The target was the HTH-type transcriptional repressor YtrA from Pirellulaceae: MKIDPKSHTPIFQQIAEQLRSRIRNQAYLPGEMLPSLRSFAVEIGVNPNTIQRAYEMLEREGIVESRRGVGIFVTRDEARLSDRLEQQTLNKLKKIIEKALRSGVSPDRVRALFESSLRNYLSELDA

The starting nanobody, numbered sequentially along its chain, was: QVQLQESGGGLVQPGGSLRLSCAASGTTFRESNMGWYRQAPGKERELVASITVARTTNYAESVEGRFTISRDNVKNTLYLQMNSLKPEDTAMYYCRDNNKKSWGQGTQVTVSS

All structures and binding effects here were computed, and none was tested by experiment.

The first variant was A54→Y + R55→G + N98→Y. In the starting nanobody, our baseline, A54 grazed the target's Y121 and L125, R55 formed a salt bridge with its D126, and N98 lay against its Q26, hydrogen-bonding through the backbone. Predicted binding was far weaker. No reliable pose emerged, so the lost salt bridge was only one suspect among three changes.

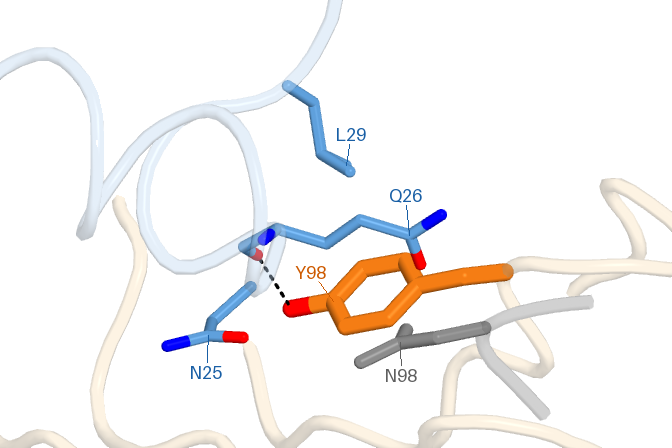
N98→Y is shown with the old side chain in gray, the new one in orange, and target residues N25, Q26 and L29 in blue. Here and below, any dashes link polar atoms that lie close in one sampled model; the text counts only contacts that most of the models share.

Next came R30→P + V53→T + R55→N. Both arginines had paired with target D126, while V53 brushed target L122 and L125. This variant came out far behind in the prediction and could not be placed with confidence. Removing both positive partners of the aspartate probably cost the binder an anchor.

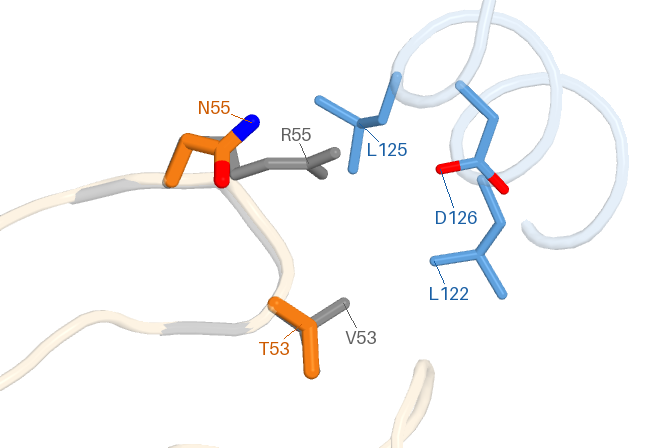
R55→N and V53→T are overlaid on the baseline pose, beside target L122, L125 and D126.

With A54→E + R55→N, the changes fell on CDR2 neighbors, one lightly touching target Y121 and L125, the other salt-bridged to target D126. The pair was predicted to be strongly deleterious. There was no dependable structure to inspect, but adding a negative charge while removing a positive one near an aspartate plausibly turned attraction into repulsion.

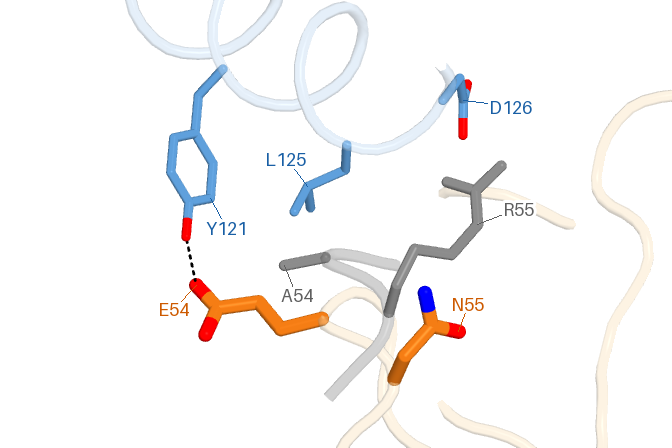
A54→E and R55→N appear with target Y121, L125 and D126.

Over in CDR3, R96→Y + N98→Q replaced two residues that hydrogen-bonded to target Q26, the arginine also resting on target L29. This variant outperformed the baseline in silico. Y96 made only glancing contact, whereas Q98 kept the hold on Q26 and added a hydrogen bond to the backbone of target N25. Glutamine's extra methylene may have supplied the reach, although neither replacement was tested alone. Both were carried into the new baseline.

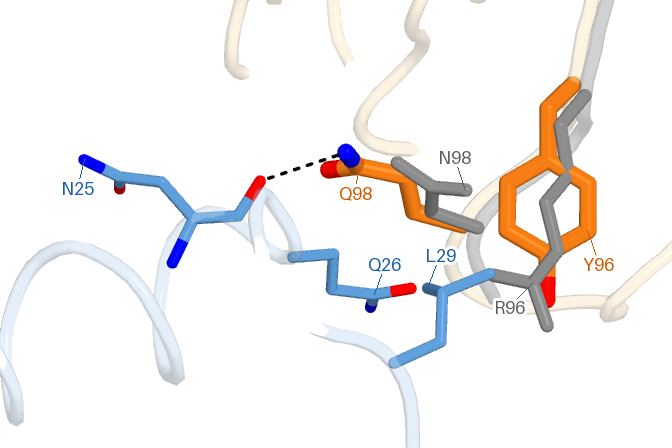
N98→Q and R96→Y are drawn beside target N25, Q26 and L29.

From there, R30→L + V53→L + A54→F changed a salt-bridge partner of target D126 and two residues that skimmed target Y121, L122 and L125. The result was expected to be a much weaker binder, and its pose was uncertain. Larger hydrophobic groups might seem suited to that patch, but they may have crowded it or failed to repay the lost charge pair.

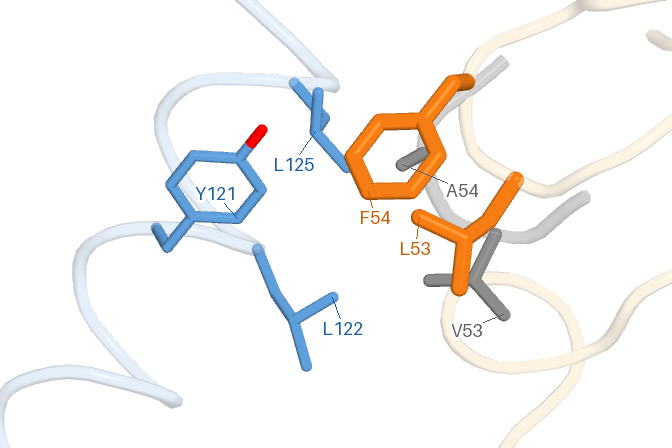
A54→F and V53→L are seen with target Y121, L122 and L125.

In V53→T + Y96→F + K101→E, the valine had grazed target L122 and L125, the tyrosine had grazed target Q26 and L29, and the CDR3 lysine had formed a salt bridge with target E78. The variant underperformed badly in silico, with no convincing placement. The charge reversal was the likeliest cause, since it would set one glutamate against another.

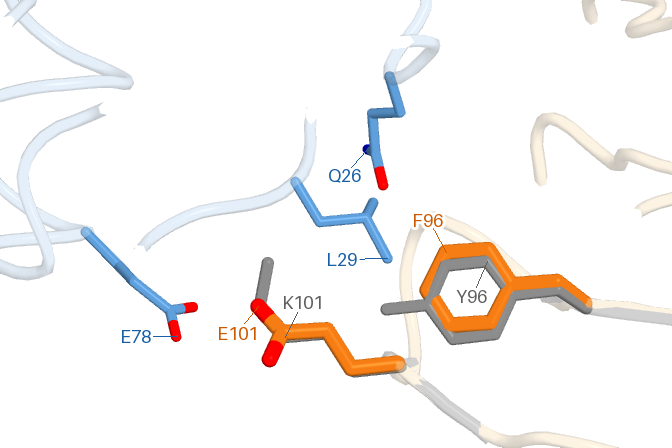
K101→E and Y96→F are superimposed on the baseline pose, with target Q26, L29 and E78.

Then came S50→N + V53→Y + Y96→R. All three old residues made only faint contact: S50 with target N25, V53 with target L122 and L125, and Y96 with target Q26 and L29. The combination was predicted to be neutral, so the baseline stayed. N50 settled against N25, Y53 against L125, and R96 regained its bond to Q26 and its contact with L29. The binder's framework W103 lost its own contact with L29, however, which perhaps offset those gains.

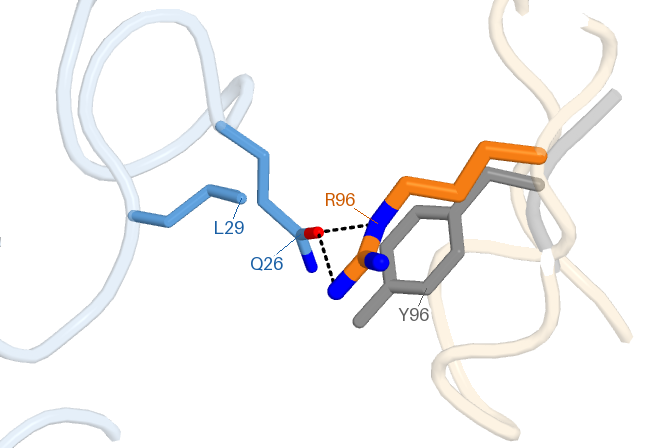
Y96→R is pictured with target Q26 and L29.

R55→L + Q98→N altered the CDR2 arginine paired with target D126 and the CDR3 glutamine bonded to target N25 and Q26. Predicted binding was much weaker, and no trustworthy pose was found. Leucine offered the aspartate no polar partner, and asparagine had not bonded to N25 before, so two attachments probably loosened together.

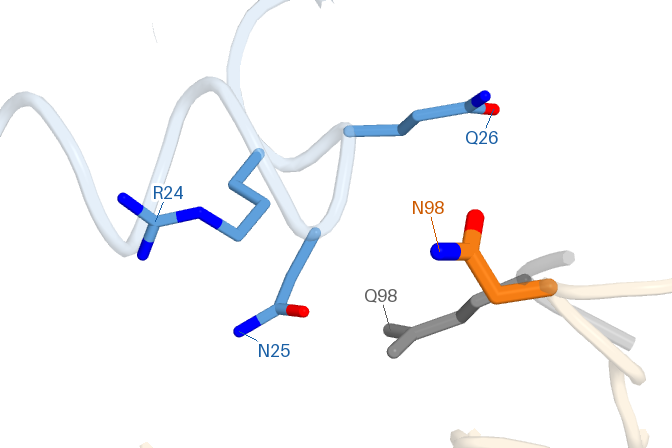
Q98→N is shown near target R24, N25 and Q26.

Within CDR2, S50→N + V53→R replaced residues that only brushed the target, at N25 and at L122 and L125 respectively. This variant fell far behind in the prediction and had no settled pose. Because N50 had been tolerated alongside Y53 and R96, suspicion fell on R53, whose charge would be poorly accommodated beside two leucines.

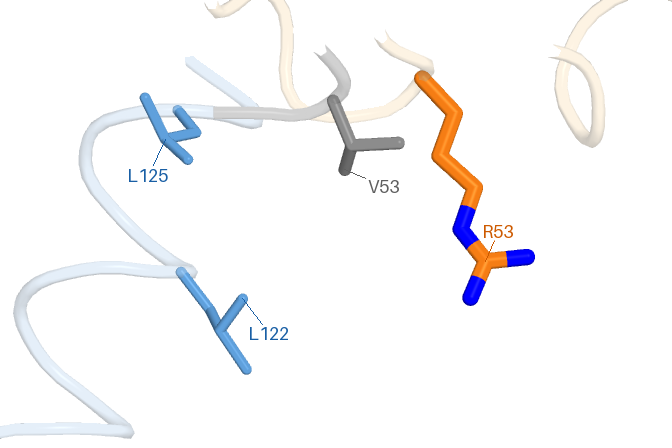
V53→R appears beside target L122 and L125.

In R30→E + S50→Q, the old CDR1 arginine had paired with target D126, and the serine had just reached target N25. The variant was expected to be a weaker binder. Q50 rested against N25, but E30 found no lasting contact. The added packing apparently could not make up for exchanging a salt bridge for a like charge.

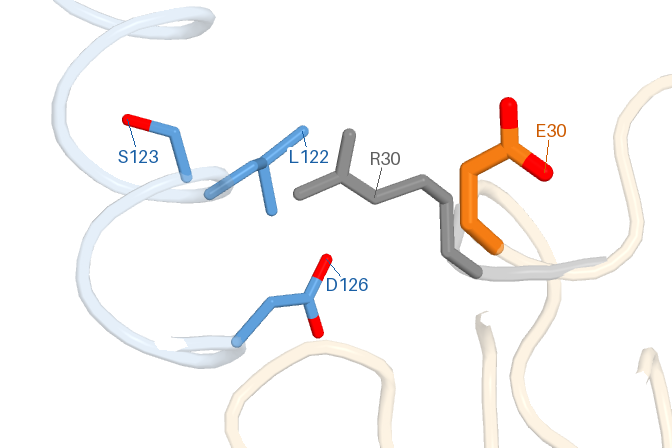
R30→E is drawn with target L122, S123 and D126.

R55→Y + N58→F + Y96→R changed the other arginine paired with target D126, a CDR2 asparagine grazing target N25, and the tyrosine skimming target Q26 and L29. It came out ahead in the prediction and became the baseline, with Q98 retained.

Y55 hydrogen-bonded to D126 while leaning on target L125, F58 lay against target R22 and N25, and R96 recovered its original contacts. Elsewhere, the binder's R30, L47 and E61 gained packing against target L122, N25 and M1, respectively. Tyrosine plausibly suited a spot where a leucine adjoined an acid, offering a ring to one and a hydroxyl to the other. Still, the credit belonged to the three replacements together.

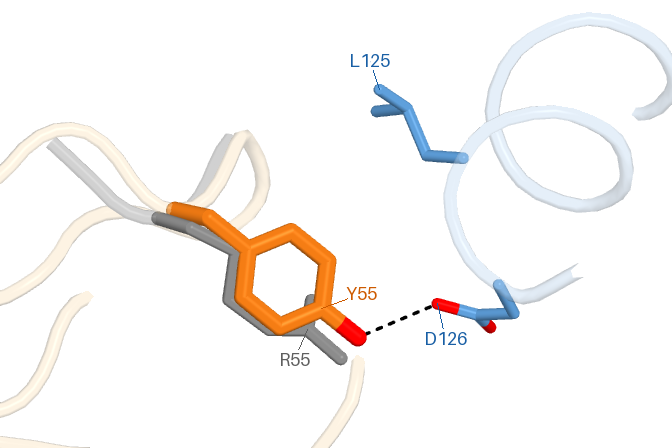
R55→Y is seen alongside target L125 and D126.

On this baseline, F58→L + Q98→H exchanged the ring lying on target R22 and N25 and the glutamine bonded to target N25 and Q26. The replacements were predicted to be highly deleterious, and the pose was unresolved. Leucine may have lacked the ring's broad face, and histidine the glutamine's flexible reach.

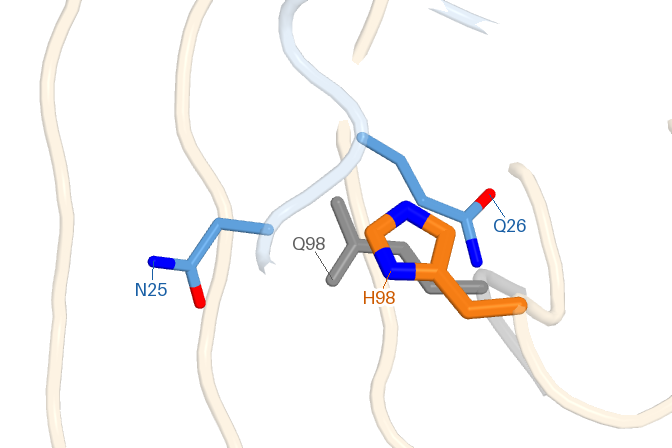
Q98→H is pictured beside target N25 and Q26.

S32→N + F58→N + Q98→N changed a CDR1 serine with no stable contact, along with the same two residues covering target R22, N25 and Q26. It underperformed by a wide margin in silico. N32 remained unengaged, N58 only grazed N25, and N98 held Q26 but missed the N25 backbone. The binder's L47 and E61 also lost their packing on target N25 and M1, suggesting that the whole region had loosened.

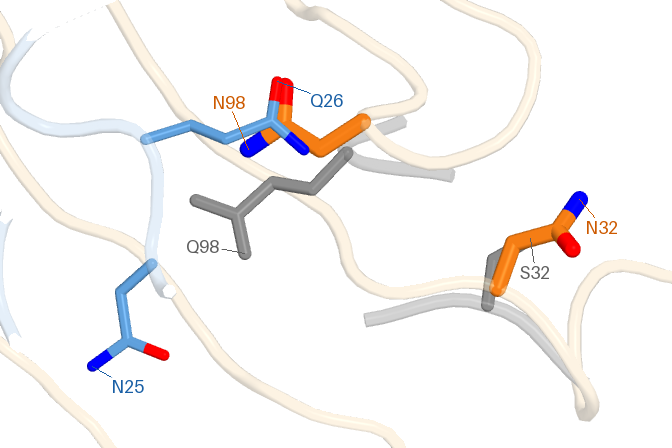
Q98→N and S32→N are shown with target N25 and Q26.

In S50→G + Y55→Q + R96→W, the serine had brushed target N25, the tyrosine had engaged target L125 and D126, and the arginine had held target Q26 and L29. Predicted binding was far weaker, with no credible pose. Glutamine may have given up the ring's packing, while rigid tryptophan may have fitted poorly where arginine could bend.

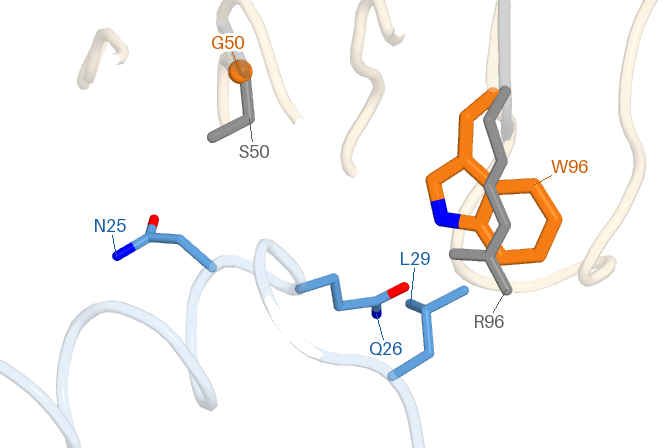
R96→W and S50→G are laid onto the baseline pose, near target N25, Q26 and L29.

R30→K + R96→L replaced two arginines. The first had touched target L122 and D126, bonding to the leucine's backbone and pairing with the acid, and the second had contacted target Q26 and L29. The variant was expected to be a far weaker binder. K30 kept no persistent contact, L96 hardly reached its neighbors, and binder L47 and E61 lost packing on target N25 and M1. Positive charge alone seemed insufficient at position 30, perhaps because arginine's forked tip could serve both partners at once.

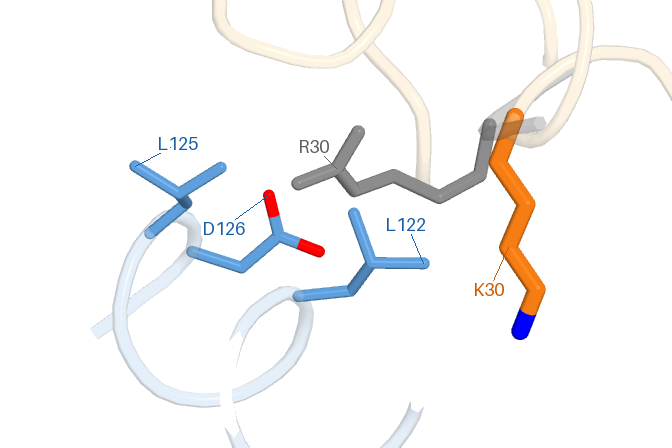
R30→K appears with target L122, L125 and D126.

With F58→G + R96→P, the affected contacts were the ring's with target R22 and N25 and the arginine's with target Q26 and L29. This pair came out far behind in the prediction and gave no reliable complex. Glycine left no side chain to pack, and proline, besides removing a hydrogen-bond donor, may have distorted the base of CDR3.

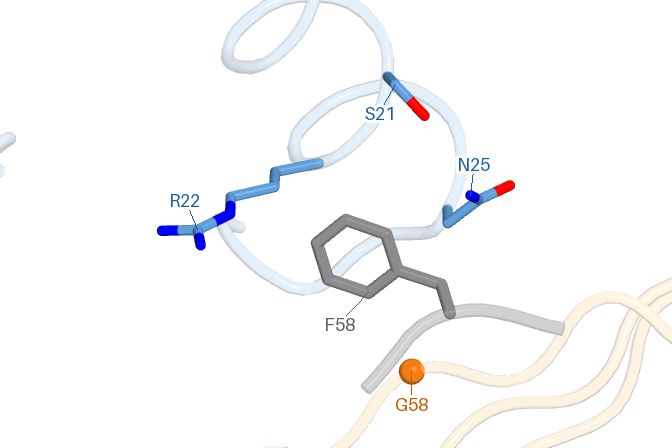
F58→G is drawn near target S21, R22 and N25.

F58→N + Q98→N + K100→Y involved the two residues spanning target R22, N25 and Q26, plus a CDR3 lysine without a steady partner. It was predicted to be strongly deleterious. Y100 found no partner either, N58 barely met N25, and N98 lacked the bond to its backbone. Binder E61 lost its packing on target M1, and binder N73 its hydrogen bond to target D126. The return to two asparagines again seemed the likely cause.

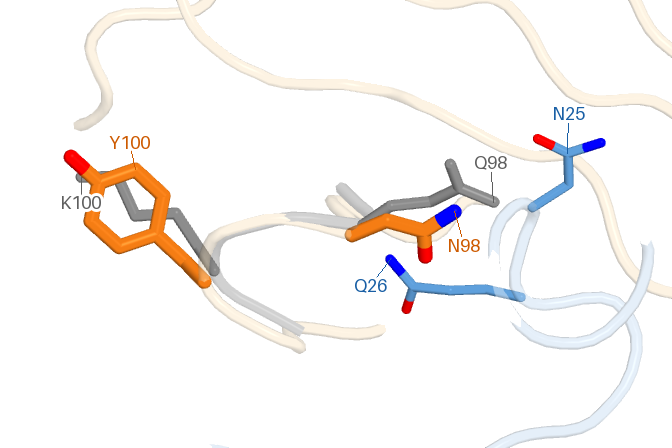
Q98→N and K100→Y are seen with target N25 and Q26.

In A54→V + Q98→N + K101→H, the alanine had skimmed target L125, the glutamine had bonded to target N25 and Q26, and the lysine had paired with target E78. The variant greatly underperformed in silico. V54 now packed against L125 and binder Y37 against target L29, but N98 made neither hydrogen bond, H101 only brushed Q26 and E78, and binder L47 and E61 lost packing. The new hydrophobic contacts apparently did not repay the polar losses.

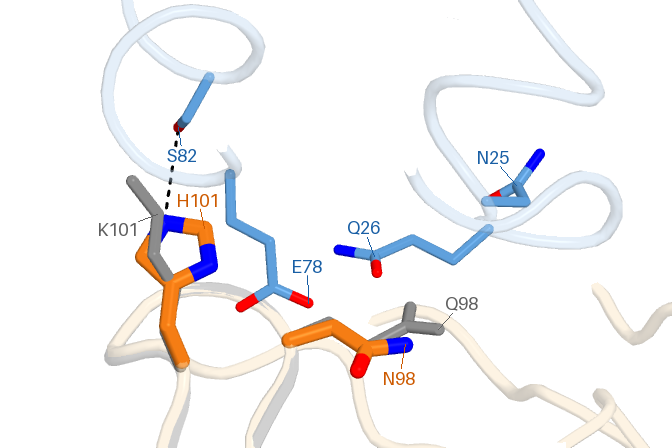
Q98→N and K101→H are shown with target N25, Q26, E78 and S82, with the baseline binder overlaid on the variant's pose.

The best design overall therefore carried R55→Y + N58→F + N98→Q relative to the start: QVQLQESGGGLVQPGGSLRLSCAASGTTFRESNMGWYRQAPGKERELVASITVAYTTFYAESVEGRFTISRDNVKNTLYLQMNSLKPEDTAMYYCRDQNKKSWGQGTQVTVSS

It was expected to be a much stronger binder than the starting nanobody, though its modeled interface was only moderately confident.

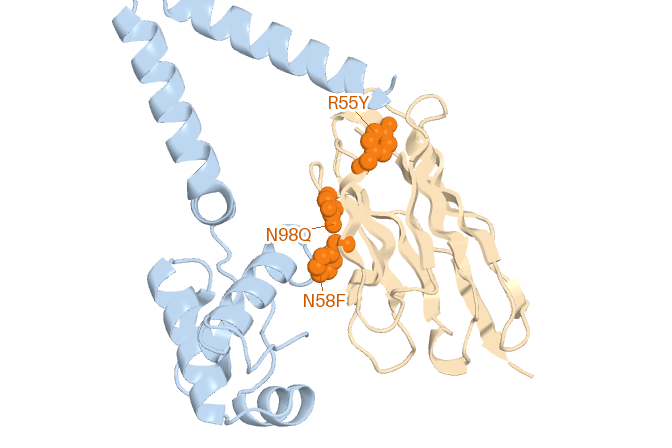
The whole final complex is shown with the target in pale blue, the binder in pale orange, and side chains differing from the start as orange spheres.

So what did this target want from a binder? Around its R22, N25 and Q26, the predictions favored a broad aromatic face at binder position 58 and a glutamine at 98, long enough to reach the target backbone. Beside them, arginine at 96 engaged target Q26 and L29, although tyrosine was tolerated. Around target L122, L125 and D126, they favored arginine at 30 and a side chain at 55 able to reach and bond with the aspartate, either arginine or, in the best design, tyrosine. Binder K101 supplied a positive partner for target E78, while framework Y37, L47, E61 and N73 completed the interface.

The predictions disfavored designs that put acids near target D126 or E78, replaced binder R30, shortened the side chains at 58 or 98, enlarged A54, or placed a charge at 53. Because every variant combined replacements, each of these preferences remained an inference, but extra packing generally did not rescue a design that gave up its polar anchors.